Student: Which surface does this nanobody cover on the single-stranded DNA-binding protein from Limosilactobacillus?

The target sequence is MISATIIGRLTRDPEQQQVGQYNVTHFTVASNSTRKNRDGEYDNTFVRCTVFGRQGDVIAQRFQKGQPIIVSGELSTSTWKDKQGQDRTSVEMSVQNFSFTLQDRFQNQSSGQDHVEEVSDDDMPF

The starting nanobody is QVQLVESGGGLVQVGGSLRLSCVVSGSNFSIYPVGWYRQAPGKRREMVADILSNGSTNYAGSVKGRFTISRDNAKKTSYLQMNNVKPEDTGVYYCRLVSWESYWGQGTQVTVSS

Structure prediction before any mutation:
């Protein structure tokens, strides 16, 4: 078992599928490296998140593309073949808990079109 | 790679019992829901039962009280206990693992005879 906490942003709006009497919610979190690579750029790590039931419903209602999120749960990998028959490996999380970041309470619902300067320190209440 | 193999199908008399098994490999089985579905000839595939990672179960109305789904995470196996079977239970039974993608087994035939 690998337990992890990931701080990142949603790459797109969460998607839901009804399975029996509950929903399954899917979203991908992009987490930036805290260090630059050899080319001077920050890398992203992508984690495919799956949430079952009510917690997923809350995430689908409250989060959208570009919003920051904190998720915790069990990590795993999966291997699949794309349409060209190539092996692909994905990092996956079964989400057990999530949290909002403090900055979300402050932001003007910046619905994540890009990384423009849309929040200043003067806009924060503290 | 994820693989699901169903077994335990066959011929069963009306009112009888049958137990299906689905062995899952290549995934972290314990953290994902497992479902059983069935398809009769000329009909679309329909949900029969599912079981979440926490053991919570859901059943289609047509099988509630007669079928029981269970899972053994140590063996990466789901079971469908079919009791008091009826002719309308005839079909190919599939198991499904619900992760980021859905994975399906090849199916096992159940035929209920009078």
């Amino acid at each position: 078992m690998i337990s992890a906490t990931i701080i990142g942003r949603l790459t797109r709006d969460p998607e839901q599928q009804q399975v029996g009497q509950y929903n399954v919610t899917h979203f991908t979190v992009a987490s930036n490296s805290t260090r630059k690579n050899r080319d001077g750029e920050y890398d992203n790590t992508f984690v495919r998140c799956t949430v079952f039931g009510r917690q997923g419903d809350v995430i689908a209602q409250r989060f959208q593309k570009g919003q920051p999120i904190i998720v915790s749960g069990e990590l795993s990998t999966s291997t699949w073949k794309d349409k060209q028959g190539q092996d692909r490996t994905s990092v996956e999380m079964s989400v057990q808990n999530f949290s909002f970041t403090l900055q979300d309470r402050f932001q003007n619902q910046s619905s994540g079109q890009d990384h423009v300067e849309e929040v200043s320190d003067d806009d924060m209440p503290f | 790679q994820v693989q699901l193999v169903e077994s335990g199908g066959g011929l069963v008399q009306v009112g009888g019992s049958l137990r299906l098994s689905c062995v899952v490999s290549g995934s972290n089985f314990s953290i994902y829901p497992v479902g059983w579905y069935r398809q009769a000839p000329g009909k679309r595939r329909e949900m029969v039962a599912d079981i979440l990672s926490n053991g919570s179960t859901n059943y289609a109305g047509s099988v509630k009280g007669r079928f029981t789904i269970s899972r053994d995470n140590a063996k990466k196996t789901s079971y469908l206990q079919m009791n008091n079977v009826k002719p309308e239970d005839t079909g190919v039974y599939y198991c499904r693992l619900v992760s980021w993608e859905s994975y399906w087994g090849q199916g096992t035939q159940v035929t209920v005879s009078s």

Tutor: It covers mostly β-strands. Binder loop CDR1 meets target Glu74, Ser76, Glu92, Ser94 and Phe52, CDR2 touches target Tyr22, and CDR3 lies against target His26, Phe27 and Arg48. Numbering is sequential along each chain, without an antibody scheme. All structures and outcomes here are computed, not measured.

Student: With the starting nanobody as the reference, how would you classify Ile31→Asn?

Tutor: Affinity-reducing, by prediction. Binder Ile31 in CDR1 rests against target Glu74 and Ser94. The mutant has no reliable pose, but polar asparagine probably replaces that packing poorly.

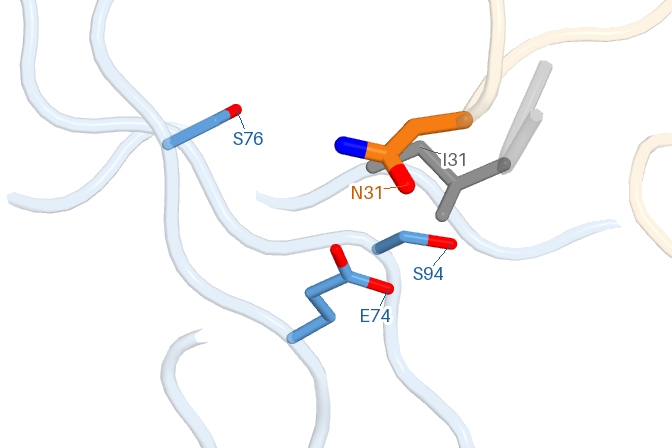
Ile31→Asn, with the old side chain gray, the new one orange, and target Glu74, Ser76 and Ser94 blue. Here and below, any dashes link polar atoms that lie close in one sampled model; the text counts only contacts that most of the models share.

Student: Does Leu52→Trp + Asn58→Arg + Glu101→Lys make the binder stick better?

Tutor: No, predicted binding is worse. Binder Leu52 lies against target Tyr22, binder Asn58 grazes that region, and binder Glu101 has no steady partner. Added bulk or positive charge could be responsible, but the mutant's placement is uncertain.

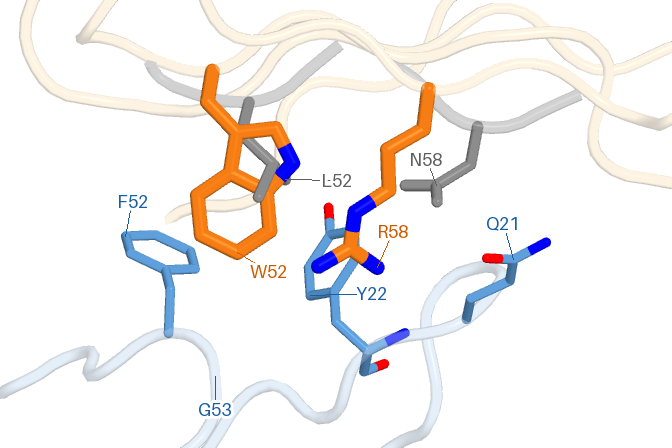
Asn58→Arg + Leu52→Trp beside target Gln21, Tyr22 and Phe52.

Student: Imagine only Trp100→Gln. How does affinity compare?

Tutor: It is predicted to be lower. The large CDR3 indole covers target His26, Phe27 and Arg48. Glutamine presumably cannot supply that flat surface, though no dependable pose shows what it does.

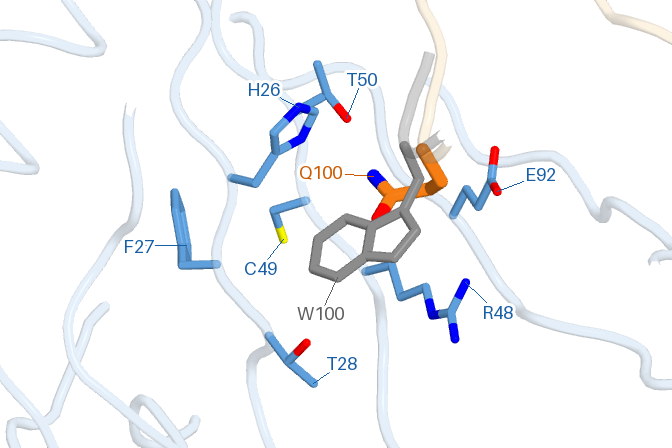
Trp100→Gln laid onto the reference pose, with target His26, Phe27 and Arg48.

Student: Does Ser56→Arg + Asn58→Ala + Ser99→Gly improve recognition?

Tutor: Yes, modelled recognition improves, and this becomes the reference. Binder Ser99 only brushes target His26 and Thr50, whereas glycine hydrogen-bonds to that histidine through its backbone, perhaps helped by flexibility. Binder Ala58 still grazes target Gln21, and position 56 stays without a steady contact. No single substitution can take the credit.

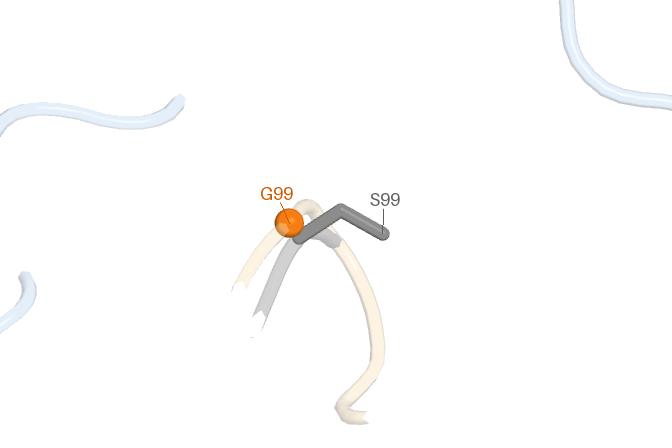
Ser99→Gly, with no target residue close enough to draw.

Student: Would Tyr32→Ser + Arg96→Tyr + Gly99→Asp bind any differently?

Tutor: Yes, far more weakly in the prediction, with no trustworthy pose. In the reference, binder Tyr32 touches target Phe52 and hydrogen-bonds to target Glu92, while binder Arg96 meets target Val19. Both contact sites are put at risk, along with the glycine's backbone bond.

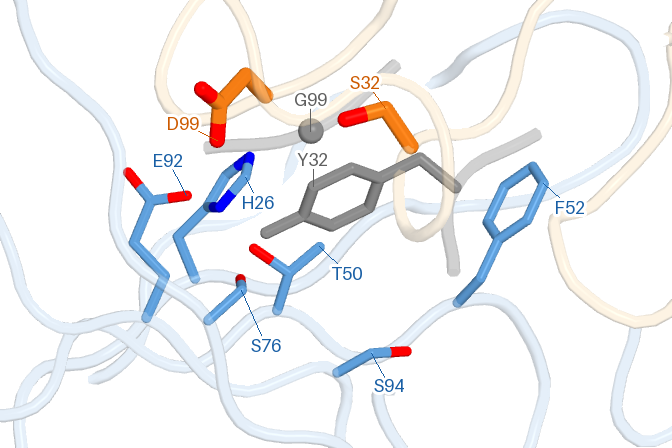
Gly99→Asp + Tyr32→Ser with target His26, Phe52 and Glu92.

Student: How would you classify Asn28→His + Asp50→Ser + Tyr59→Arg?

Tutor: As computed, affinity-reducing. Binder position 28 trades target Ser76 for Ser78 and Glu92, hydrogen-bonding to Ser78, and binder Ser50 reaches target Phe126. However, binder position 59 loses its light touch on target Gln21, and binder Val98 leaves target Val19. These mixed changes don't clearly explain the decline.

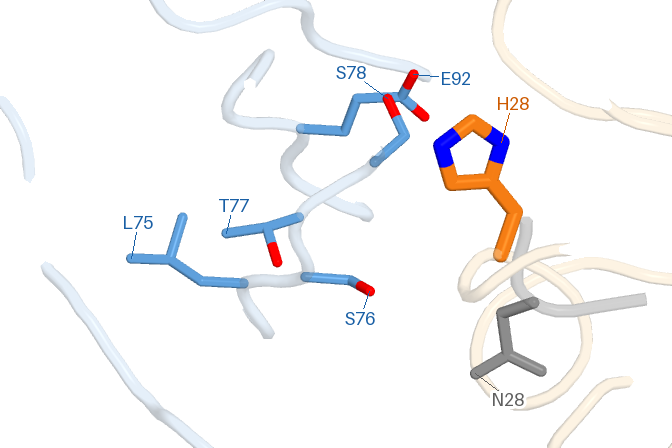
Asn28→His near target Ser76, Ser78 and Glu92.

Student: Does Asp50→Thr alone make it stick better?

Tutor: No, it worsens predicted binding. This CDR2 aspartate skims target Gly20 and Tyr22, while threonine leans on target Val19. Binder Arg96 gains a hydrogen bond to target Gln17, but binder Trp100 loses target Cys49, which may outweigh the gains.

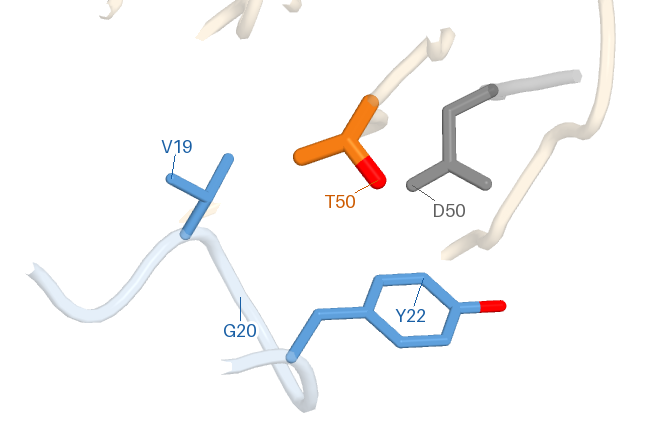
Asp50→Thr beside target Val19, Gly20 and Tyr22.

Student: Suppose the only difference is Asn28→Leu. How does affinity compare?

Tutor: Predicted affinity is far higher, making this the reference. Asparagine sits against target Ser76, whereas leucine lies on target Glu92, plausibly along its nonpolar stem. Hydrogen bonds also appear from binder Ser27 to target Ser76 and from binder Trp100's backbone to target Thr50, suggesting that both loops seat better.

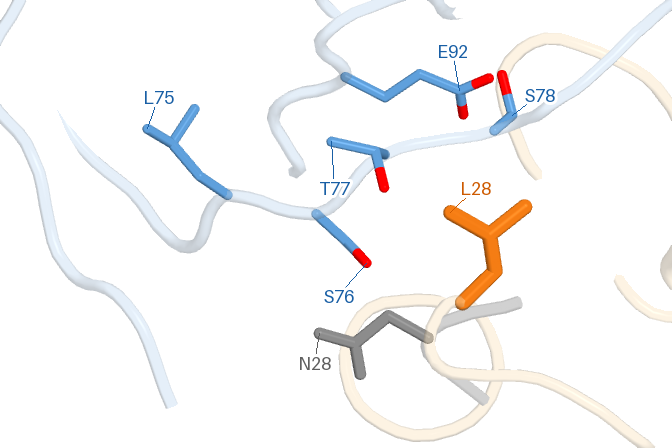
Asn28→Leu with target Ser76, Ser78 and Glu92.

Student: On this background, does Asp50→Thr improve recognition?

Tutor: No, computed recognition is about unchanged. The position swaps a faint contact with target Tyr22 for one with target Pro125. Gains for CDR1 at target Ser76 and Thr77 may offset losses elsewhere at target Gln21 and Val19. Aspartate stays.

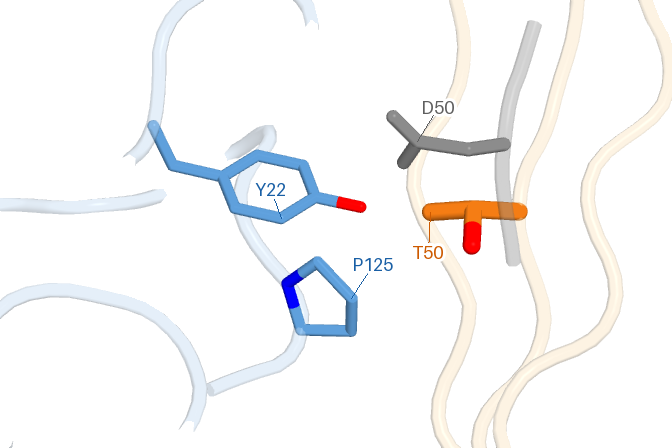
Asp50→Thr with target Tyr22 and Pro125.

Student: Would Tyr32→Asp + Ser53→Thr + Tyr59→Phe change binding?

Tutor: Yes, it is predicted to be far weaker, and the pose is unresolved. Binder Tyr32 contacts target Thr50, Phe52 and Ser94 and bonds to target Glu92, which aspartate would probably repel. Binder Ser53 only grazes target Glu74, and binder Tyr59 bonds to target Gln21 through its backbone, so those substitutions look milder, though none is isolated.

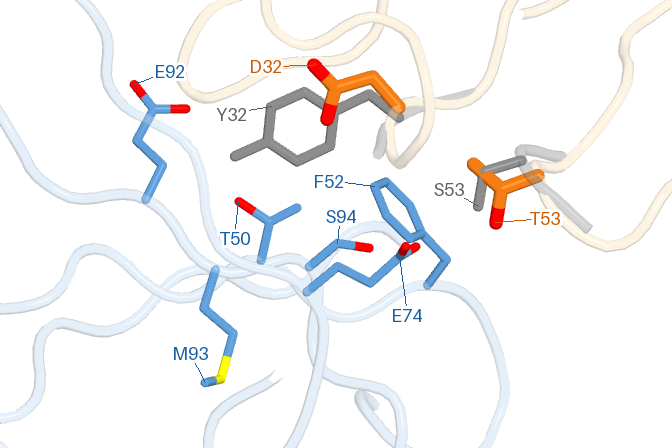
Tyr32→Asp + Ser53→Thr laid onto the reference pose, with target Phe52, Glu74 and Glu92.

Student: Which class fits Leu28→Ala + Pro33→Arg + Asp50→Phe?

Tutor: Strongly affinity-reducing, by prediction. Alanine shortens the side chain lying on target Glu92, arginine replaces a compact proline against target Phe52, and phenylalanine adds bulk near target Tyr22. Without a reliable pose, lost packing and crowding remain guesses.

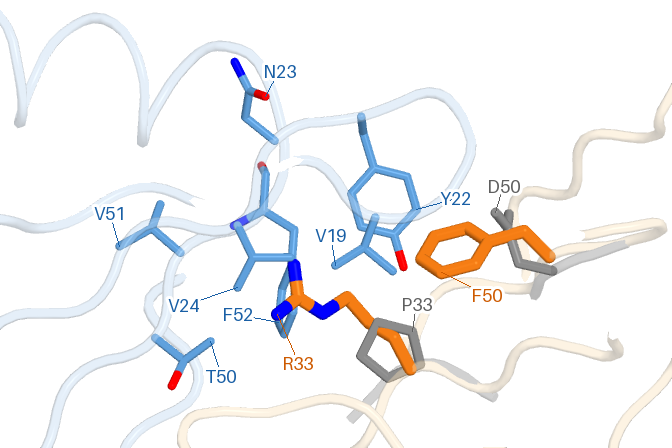
Pro33→Arg + Asp50→Phe laid onto the reference pose, with target Val19, Tyr22 and Phe52.

Student: Does Leu28→Ile + Tyr32→Phe + Asp50→Asn make it stick better?

Tutor: No, modelled binding is far worse. Binder Ile28 adds contacts along target Ser76 to Ser78, and binder Asn50 reaches target Phe126. Binder Phe32 keeps the ring packing but lacks the hydroxyl that bonds to target Glu92. Covering that carboxylate without a partner may be costly, although contacts with target Gln21 also vanish.

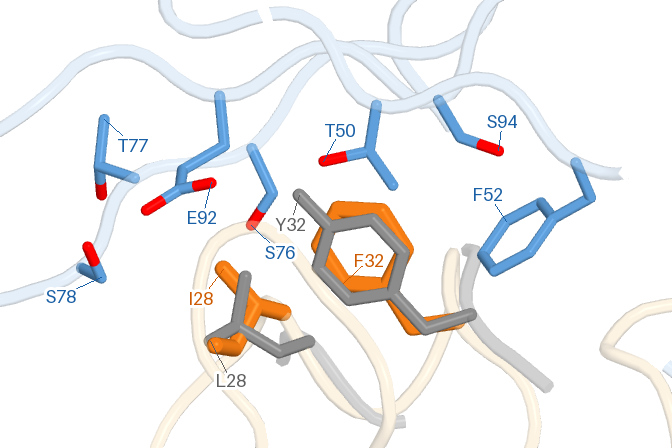
Tyr32→Phe + Leu28→Ile with target Phe52, Ser76 and Glu92.

Student: Imagine just Ser53→Pro. Where does affinity land?

Tutor: Below the reference, as computed. This CDR2 position loses its faint contact with target Glu74, while binder Tyr32 gains packing on target Glu92. The contacts offer little explanation.

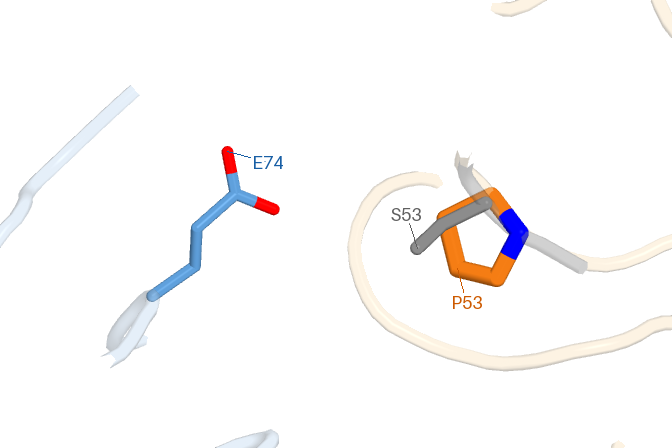
Ser53→Pro near target Glu74.

Student: Does Pro33→Leu improve recognition?

Tutor: No, predicted recognition is essentially unaffected. Leucine keeps target Phe52 and adds target Tyr22, and binder Ser27 and Ser30 gain hydrogen bonds. Meanwhile binder Tyr32 leaves target Thr50 and Phe52, and binder Ile31 loses its backbone bond to target Ser94. The trade appears even, and the reference stands.

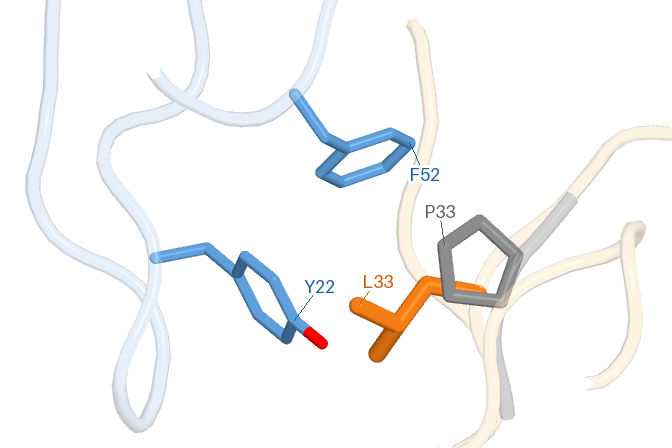
Pro33→Leu beside target Tyr22 and Phe52.

Student: Would Leu28→Val + Gly99→Val + Trp100→Phe bind differently?

Tutor: Yes, it is expected to bind far more weakly. The side chain on target Glu92 shrinks, as does the ring spanning target His26, Phe27, Arg48 and Cys49. Branched valine may also crowd the glycine's site by that histidine. No convincing pose separates these effects.

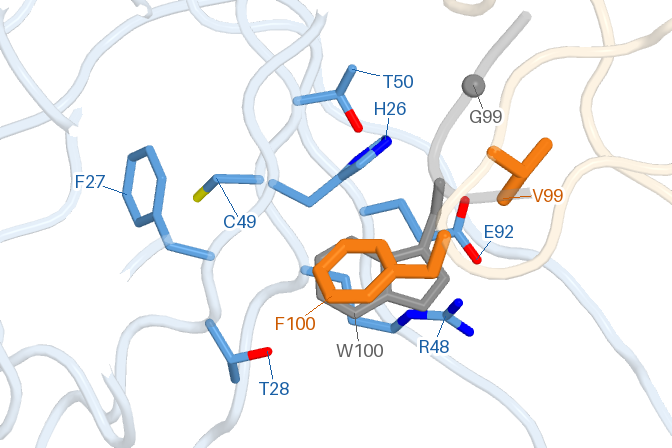
Trp100→Phe + Gly99→Val with target His26, Phe27, Arg48 and Cys49.

Student: How would you classify Thr57→Ile?

Tutor: Neutral in the prediction, so it isn't kept. Neither side chain at this CDR2 position steadily touches the target, which probably explains it, although binder Asp50 gains contact with target Tyr22.

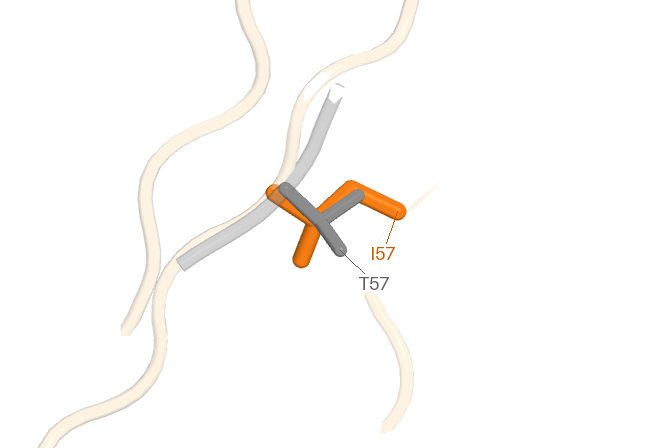
Thr57→Ile, with no target residue near enough to draw.

Student: Does Ser30→Phe + Ile31→Pro + Val98→Ile make it stick better?

Tutor: No, predicted binding is far worse, with no settled pose. Binder Ile31 nestles against target Glu74, Ser76 and Ser94, making a backbone bond to the last. Proline lacks an amide hydrogen and could distort that arrangement. The larger residues near target Glu74 and Val19 might also clash.

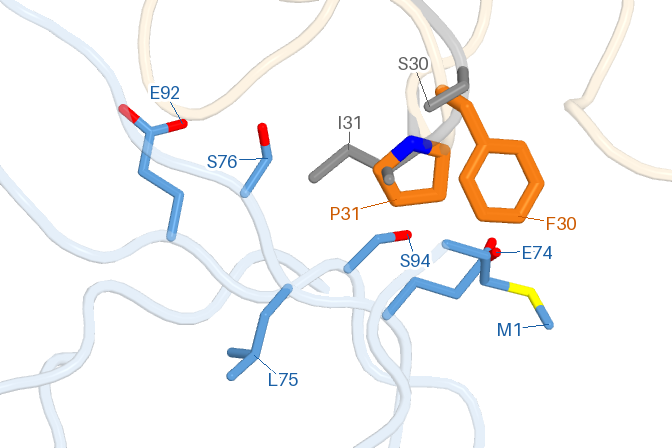
Ile31→Pro + Ser30→Phe laid onto the reference pose, with target Glu74, Ser76 and Ser94.

Student: Imagine Pro33→Leu + Asp50→Thr + Ser53→Pro. How does affinity compare?

Tutor: It is predicted to be higher, and this becomes the reference, although none of the three helps alone. Binder Leu33 spans target Val19 and Phe52, binder Pro53 now also meets that phenylalanine, and binder Thr50 only skims target Tyr22. CDR1 otherwise makes the same trade as with leucine alone. Perhaps the two nonpolar side chains enclose the ring cooperatively.

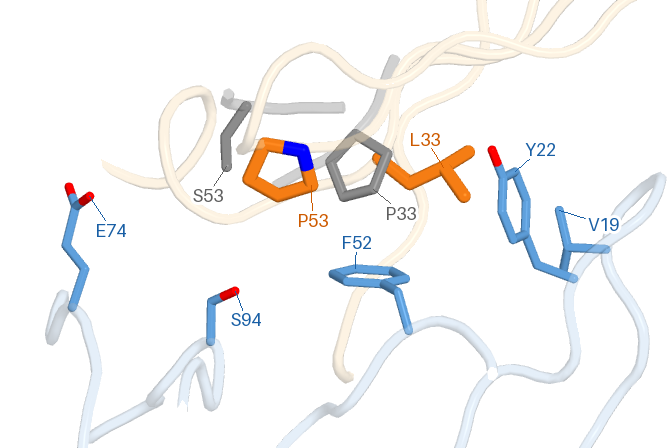
Pro33→Leu + Ser53→Pro with target Val19, Tyr22 and Phe52.

Student: Would Ala58→Asn + Gly99→Ser + Glu101→Asp bind any differently?

Tutor: Yes, far more weakly, as modelled. Local contacts don't explain it: binder Asn58 adds a hydrogen bond to target Tyr22, binder Ser99 keeps the backbone bond to target His26, and binder Asp101 grazes target Arg48. Farther away, CDR1 loses contacts with target Ser76 and Glu74 while regaining others, so the binder may shift unfavorably.

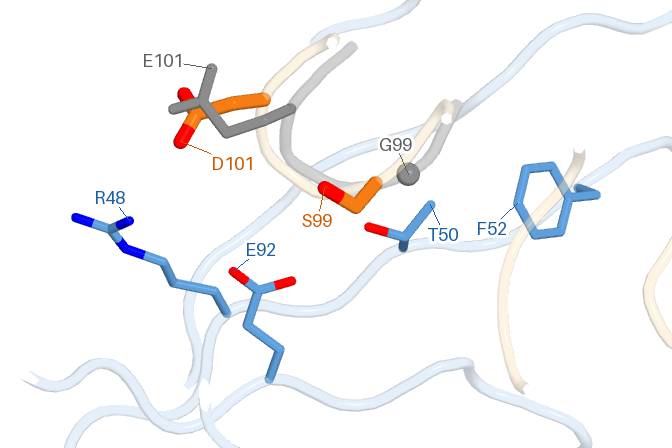
Gly99→Ser + Glu101→Asp with target Arg48, Thr50 and Glu92.

Student: Which design is best overall?

Tutor: The one carrying Asn28→Leu + Pro33→Leu + Asp50→Thr + Ser53→Pro + Ser56→Arg + Asn58→Ala + Ser99→Gly. It is predicted to bind far better than the start, with a confidently modelled interface.

Its sequence is QVQLVESGGGLVQVGGSLRLSCVVSGSLFSIYLVGWYRQAPGKRREMVATILPNGRTAYAGSVKGRFTISRDNAKKTSYLQMNNVKPEDTGVYYCRLVGWESYWGQGTQVTVSS

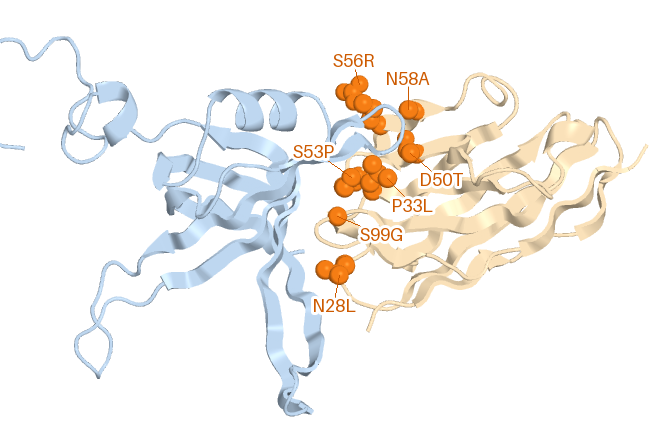
The final complex, with the target pale blue, the binder pale orange, and side chains that differ from the start as orange spheres.

Student: So what does this target want from a binder?

Tutor: The predictions favor a broad aromatic, binder Trp100, over target His26, Phe27 and Arg48, and a ring with a hydroxyl, binder Tyr32, at target Glu92. They favor aliphatic binder Leu28 and Ile31 on the polar strands, with binder Ser27 and Ser30 supplying hydrogen bonds. Around target Phe52, they favor nonpolar binder Leu33 and Pro53, introduced together with Thr50. Small residues at binder positions 58 and 99 also look preferable, though that evidence comes only from combined substitutions.

They disfavor polar amides at binder positions 31 and 100, and combinations that replace Tyr32, enlarge Gly99 or put proline at 31. Extra contacts alone don't ensure better predicted binding, so each substitution needs judging alongside its neighbors.